The target was 4-oxalocrotonate tautomerase from Pseudomonadota.

Target sequence: MPMIELSFSAGALPEPNLKALLHRATKVLMWWEKIPDTEAARHVAWTFAQEFPEGRLNIGGMGPGKPRYRYTVSTIEGLMDDRAKQGVMRDLVRITLEAEGVPHDHENAARVWCLFNDVPRSNWGIGGVPFAPSGYLSCLSEIQTGADKPVR

Starting minibinder sequence: DLSLYELVKDNESLAEFVLEVIKEISAIYYELIEKKGENPDFRKTYKKFFFYLSVVVQYNLSKGRSEKEIKKDIKKAAKFYKEIFEKYLEEEDD

Modelled complex:
């Protein structure tokens, strides 16, 4: 159940490169959270991107300089261990610098930050109810009835 | 909450296919445990296989998909977990 929010410097990426980056980031999260790339399972991985123009992103209280990227990854507590999180961190830096078209060196890698929020199950609402594995399956099964209602 | 059994109990062909997939993945998982020992990540991956197998079956049934289409998606999910387990087998222990 990953949610990725990318906040970054406006104009850092051409539109095709940003689109490709978001696709790759989604697959990175699905791989490390062990979510298969099937039509059914794609619904569990959400990726958002938001650009910040000059004056809306400051570095040390000053103008931005080179582009900066912050990934905020929210996941259900316990679904990703430290090894999986480290894998996400490495892969997100790699695909981001590839999308920007710059070398993967220490200076460039340092411009990409990744934070994790481990969200307790009770704090993750899906369709108006707290996450539970059985509740999630019930939400998907309601597609059979044509109803998009919360499970009890 | 519908179990995988409840989802397929009335379709013998699909139920048999699901069982064969479970047997294949389980064999790889137990080979992994035998060679590498138990590991929480291995167990989590195995549990996720059953969870997402159920998701795939339930979703495709809800979409009115043909048995052939459902089996294709089941194979995709099974291939994904097989690749993860094969990577575990190839990795050196930390």
């Amino acid at each position: 159940m990953p949610m990725i929010e990318l906040s970054f410097s406006a104009g850092a990426l051409p539109e095709p490169n940003l689109k490709a980056l978001l696709h790759r980031a989604t697959k990175v999260l699905m791989w490390w959270e062990k979510i298969p790339d099937t039509e059914a399972a794609r619904h569990v991985a959400w990726t958002f991107a938001q650009e910040f123009p000059e004056g809306r992103l400051n570095i040390g209280g000053m103008g931005p300089g080179k582009p900066r990227y912050r990934y905020t990854v929210s996941t259900i507590e316990g679904l990703m261990d430290d090894r999986a999180k480290q894998g996400v961190m490495r892969d997100l830096v790699r695909i981001t610098l590839e999308a920007e078209g710059v070398p993967h060196d220490h200076e460039n890698a340092a411009r990409v930050w990744c934070l994790f929020n481990d969200v307790p199950r009770s704090n993750w609402g899906i369709g108006g109810v707290p996450f539970a594995p059985s509740g999630y399956l019930s939400c998907l099964s309601e597609i059979q009835t044509g109803a998009d209602k919360p499970v009890r | 909450d519908l179990s995988l059994y409840e989802l397929v109990k009335d379709n013998e062909s699909l139920a048999e296919f699901v069982l064969e997939v479970i047997k294949e993945i389980s064999a790889i998982y137990y080979e992994l445990i035998e060679k590498k020992g138990e590991n929480p990540d291995f167990r989590k991956t195995y549990k996720k296989f059953f969870f997402y197998l159920s998701v795939v079956v339930q979703y495709n049934l809800s979409k009115g998909r043909s048995e052939k289409e459902i089996k294709k998606d089941i194979k995709k999910a099974a291939k994904f977990y097989k690749e993860i387990f094969e990577k575990y087998l190839e990795e050196e222990d930390d």

Every structure and binding outcome described here was predicted by computer rather than measured.

The first round made two replacements in the binder, Asp1→Glu and Tyr59→Gln. Asp1 had rested against target Ser134, while Tyr59 had hydrogen-bonded to target Glu39 and packed against it, Ala40 and His43. The pair sharply lowered predicted affinity, so the starting design remained the baseline. No reliable binding position emerged. Losing the broad tyrosine ring was a plausible cause, although neither replacement was tried alone.

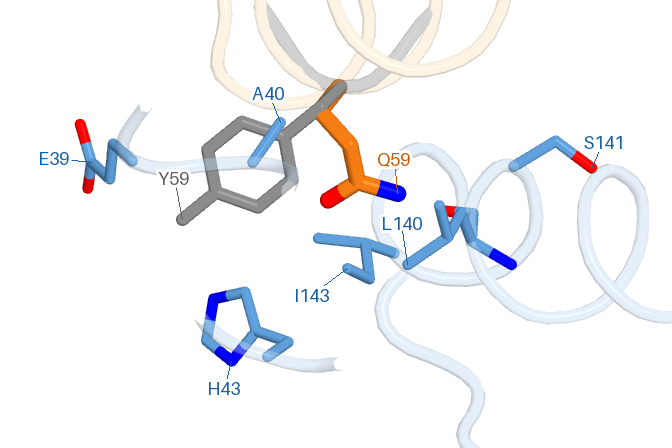
Tyr59→Gln overlaid on the earlier pose near target Glu39, Ala40 and His43, with the old side chain gray, the new one orange and target residues blue. These views use one predicted model apiece and draw its polar contacts as dashes; the description keeps to bonds found in a majority of the models.

Round two tried Lys48→Arg in the binder's third helix, where the lysine had hydrogen-bonded to the backbone of target Glu33 and lain against Lys34. With arginine in place, the binder was predicted to outperform the baseline, and it became the new one. Arg48 kept those contacts and also reached target Leu79, packing against it and bonding to its backbone. Its branched tip, rich in hydrogen-bond donors, probably bridged the two stretches of backbone better than lysine could.

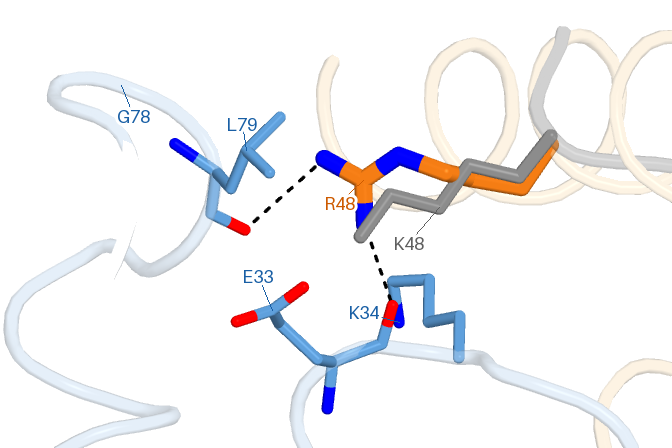
Lys48→Arg with target Glu33, Lys34, Gly78 and Leu79.

Round three combined Tyr59→Lys with Phe80→Met. Tyr59 had contacted target Glu39, Ala40 and His43, and Phe80, in the binder's fourth helix, had covered target Trp31, Lys34, Ile35 and Pro36. Next to the baseline, this variant was modelled to bind far worse and was dropped. The binder settled into a different position, with neither new residue steadily touching the target. Flexible chains may have been poor substitutes for two flat rings.

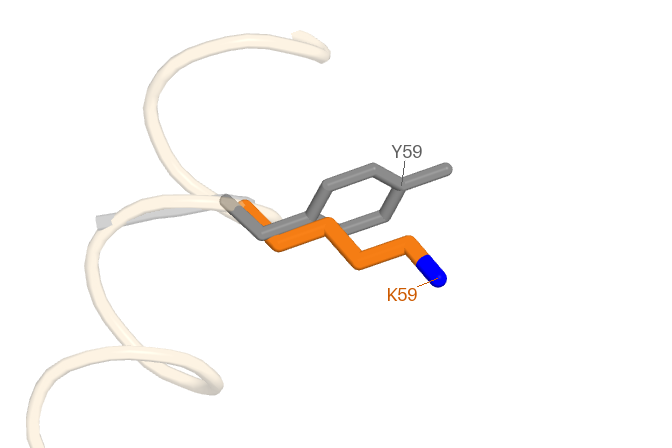
Tyr59→Lys, with the old binder overlaid on the new pose and no target residue near enough to draw.

Round four paired Lys76→Arg with Tyr81→Ile. Lys76 had sat near the like-charged target Arg42, while Tyr81 had bonded to the backbone of target Lys34 and packed against it and Pro36. Computed affinity fell steeply, and the baseline stood. The binder could not be placed with confidence. Arginine preserved the possible repulsion, and isoleucine had no hydroxyl to maintain the bond.

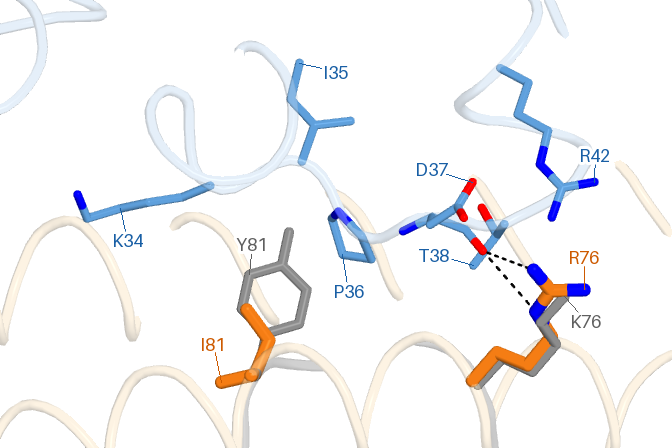
Lys76→Arg and Tyr81→Ile near target Lys34, Pro36 and Arg42.

Round five tried Tyr81→Thr, again at the contact with target Lys34 and Pro36, and Ile84→Thr, where isoleucine had leaned on target Trp31. The resulting binder greatly underperformed the baseline in the prediction and was discarded. Its placement was uncertain. Threonine offered a hydroxyl but probably lacked tyrosine's reach, and both replacements removed nonpolar surface.

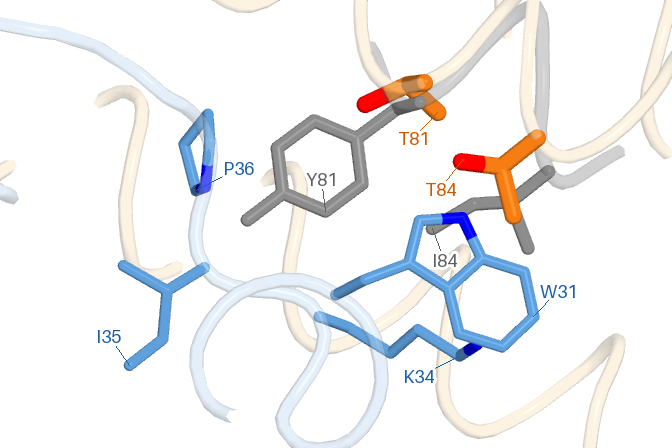
Tyr81→Thr and Ile84→Thr near target Trp31, Lys34 and Pro36.

Round six made only Val56→Trp, at a third-helix position that had packed against target Thr38. Compared with the baseline, the variant was expected to bind far worse and was not kept. Trp56 bonded to Thr38 and packed against it and target Ala40. However, binder Tyr52 lost target Ala41, and binder Gln58 and Tyr59 lost their hydrogen bonds to target Ser141 and Glu39, respectively. The bulky ring seemed to gain its contacts by displacing its neighbors.

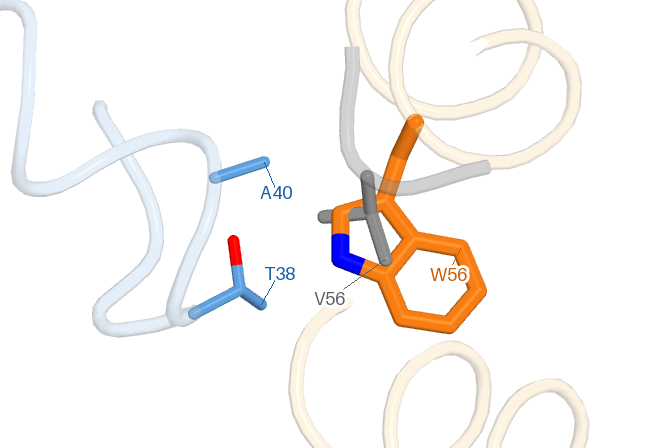
Val56→Trp with target Thr38 and Ala40.

Round seven tested Arg65→His in a binder loop, where arginine had formed a salt bridge with target Glu39. Predicted affinity was essentially unchanged, and the baseline kept arginine. The shorter, usually neutral histidine only grazed Glu39, suggesting that this bridge contributed little.

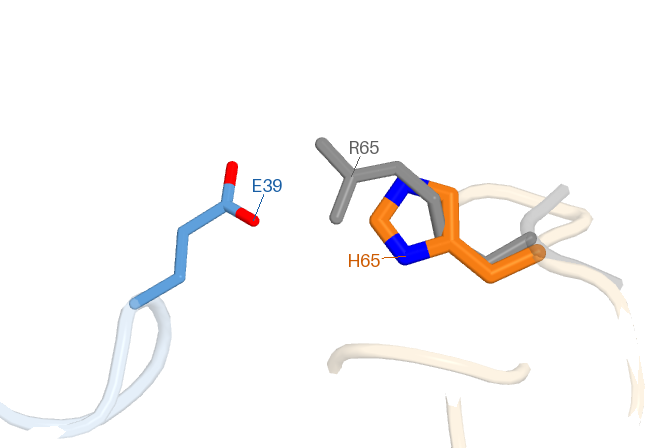
Arg65→His with target Glu39.

Round eight brought Thr45→Glu and Asp73→Ala. Thr45 had bonded to and packed against target Lys34, and Asp73 had been near the like-charged target Glu39. With both in place, the modelled binder fell far behind the baseline and was set aside. It found no dependable position. Both replacements had looked sensible by charge, but glutamate may have fitted poorly in threonine's space.

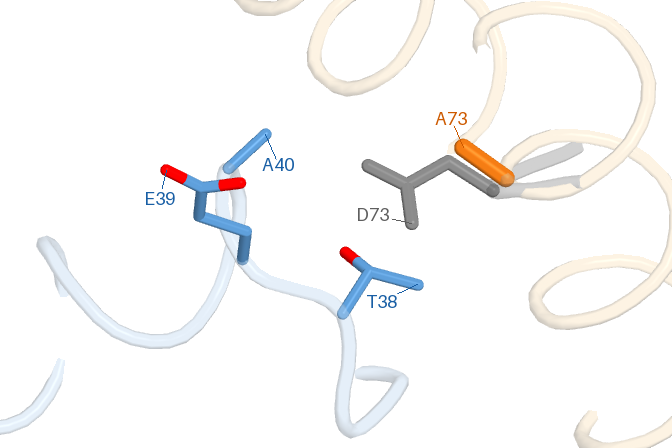
Asp73→Ala overlaid on the earlier pose near target Thr38, Glu39 and Ala40.

Round nine joined Gln58→Gly with Ala77→Phe. Gln58 had touched target Leu137 and bonded to Ser141, while Ala77 had sat against target Pro36. Relative to the baseline, predicted binding was much weaker, and neither was retained. No trustworthy arrangement was found. Glycine could have loosened the helix, or phenylalanine could have crowded the proline.

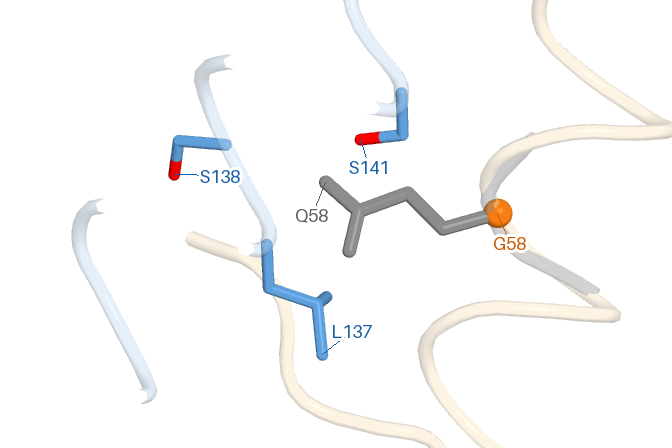
Gln58→Gly overlaid on the earlier pose near target Leu137, Ser138 and Ser141.

Round ten made Tyr52→Gln and Phe80→Tyr. Both old rings had packed against target Ile35 and Pro36, with Tyr52 also reaching Ala41, and Phe80 reaching Trp31 and Lys34. The pair cut computed affinity heavily, leaving the baseline in place. The binder's position was again unresolved. Both replacements made a largely nonpolar contact more polar, which may have discouraged its burial.

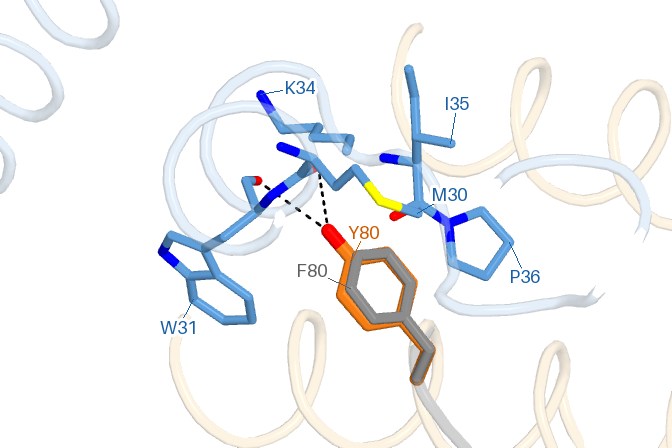
Phe80→Tyr near target Trp31, Lys34, Ile35 and Pro36.

Round eleven tried Tyr52→Ile, at that same contact with target Ile35, Pro36 and Ala41, alongside Val55→Tyr, where valine had touched target Leu137. So altered, the binder was predicted to trail the baseline badly and was dropped. Tyr55 made extensive contacts, including hydrogen bonds to target Tyr136 and the Ala40 backbone. But Ile52 kept only Pro36, and binder Gln58 stopped packing against target Ser141. A ring at 55 apparently could not compensate for losing the one at 52.

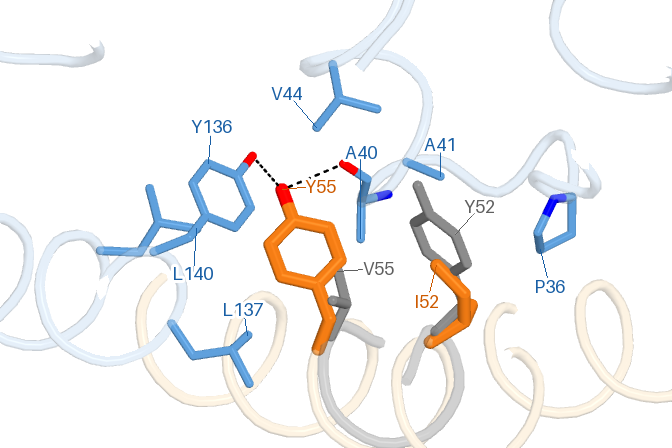
Val55→Tyr and Tyr52→Ile with target Pro36, Ala40, Tyr136 and Leu137.

Round twelve combined Thr45→Tyr and Phe80→Asp. Thr45 had bonded to target Lys34, and Phe80 had covered the patch around target Trp31 and Pro36. Beside the baseline, the variant was computed to bind far worse and went no further. The binder shifted position, leaving both new residues without lasting target contact. Burying aspartate against that patch would probably have been costly, and tyrosine may have been too large at 45.

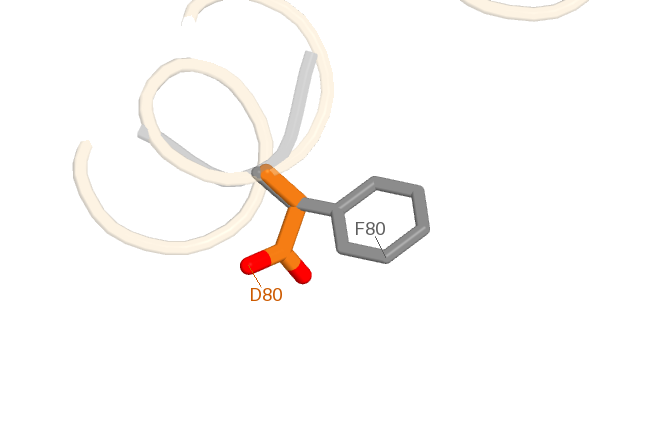
Phe80→Asp, with the old binder overlaid on the new pose and no target residue within drawing range.

Round thirteen introduced Tyr52→Trp and Lys68→Glu. Tyr52 had lain against target Ile35, Pro36 and Ala41, whereas Lys68 had made no consistent target contact. Together they raised predicted affinity, and both entered the baseline. Trp52 preserved the old contacts and extended to target Val44 and Tyr136, while binder Glu83 gained contact with target Trp31. Glu68 stayed clear of the target. Fuller packing by the larger ring was the likelier explanation, though a charge effect could not be excluded.

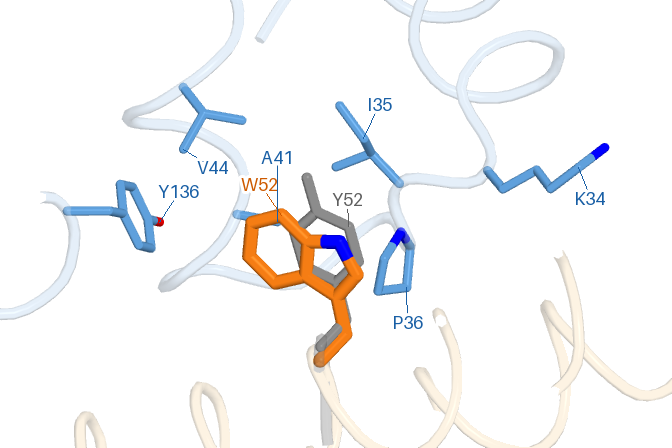
Tyr52→Trp with target Ile35, Pro36, Ala41, Val44 and Tyr136.

Round fourteen tested Arg65→Lys and Glu91→Asp, at binder loop residues that had formed salt bridges with target Glu39 and Arg83, respectively. With these in place, the binder roughly matched the baseline in the prediction, and neither was adopted. Both bridges survived, although binder Phe51 lost target Pro133. The loops seemed tolerant of replacements that preserved charge.

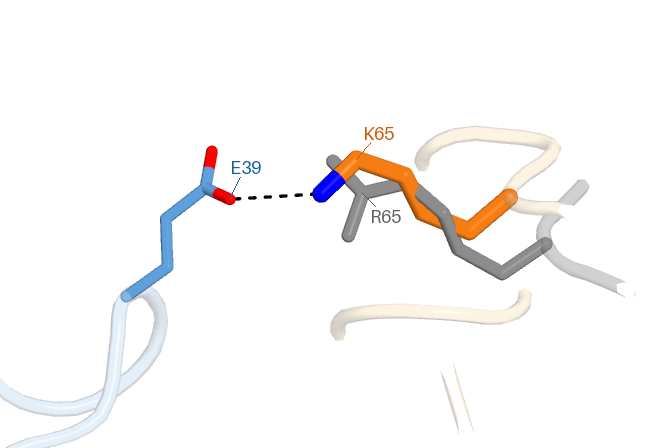
Arg65→Lys with target Glu39.

Round fifteen paired Val56→Thr with Asn60→Leu in the third helix. Val56 had packed against target Thr38, and Asn60 had lacked a stable target contact. Against the baseline, the variant was predicted to bind better, and both were carried forward. Thr56 only brushed Thr38, but Leu60 packed against target Glu39, and binder Asp73 gained contact with Thr38 and a bond to the Glu39 backbone. Binder Tyr59 lost its bond to Glu39, and Phe51 lost target Pro133. Leucine may have suited the glutamate's nonpolar stem, but the two contributions could not be separated.

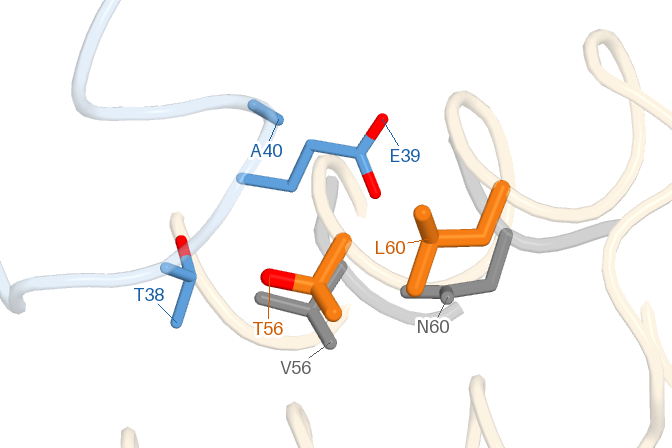
Val56→Thr and Asn60→Leu with target Thr38, Glu39 and Ala40.

Round sixteen made Thr45→Asp and Ala77→Leu, where threonine had bonded to target Lys34 and alanine had met target Pro36. The pair lowered expected affinity greatly and was not kept. Leu77 still touched Pro36, but Asp45 hardly reached Lys34. Binder Asp41 and Lys44 also lost their contacts with Lys34, and Arg48 lost its bond to target Glu33. Either replacement might have unsettled the fit around this target loop.

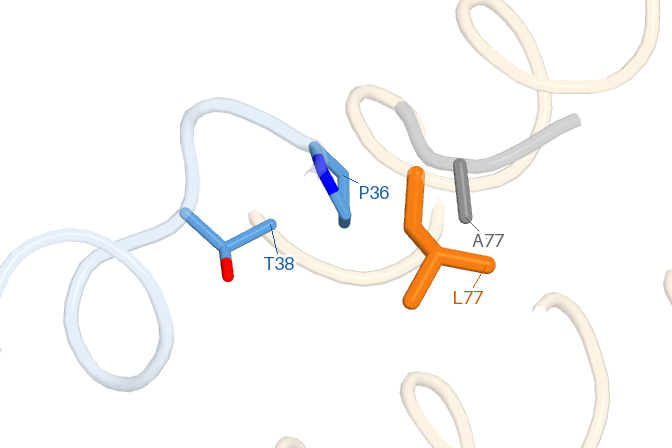
Ala77→Leu with target Pro36 and Thr38.

The best design overall came from round fifteen and carried Lys48→Arg, Tyr52→Trp, Val56→Thr, Asn60→Leu and Lys68→Glu. It was predicted to bind far better than the starting design, with a confidently modelled interface.

Final sequence: DLSLYELVKDNESLAEFVLEVIKEISAIYYELIEKKGENPDFRKTYKRFFFWLSVTVQYLLSKGRSEEEIKKDIKKAAKFYKEIFEKYLEEEDD

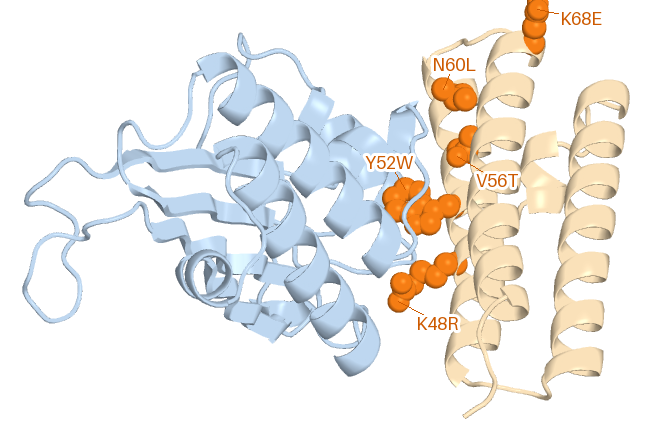
The final complex, with the target pale blue, the binder pale orange and side chains that differ from the start as orange spheres.

The predictions favored a binder whose third and fourth helices enclosed the target stretch from Trp31 to Val44. On the binder, they favored arginine at 48 for backbone hydrogen bonds, a large aromatic at 52, and a compact residue at 56 together with leucine at 60. They also supported keeping the rings of Tyr59, Phe80 and Tyr81, threonine at 45 beside target Lys34, and a small residue at 77 against target Pro36, although these were only ever replaced in pairs. Loop position 65 was forgiving. The things to avoid were bulk at 56 and, less certainly, bulk at 77, glycine at 58, acidic residues at 45, and smaller or more polar side chains at 52, 80 and 81.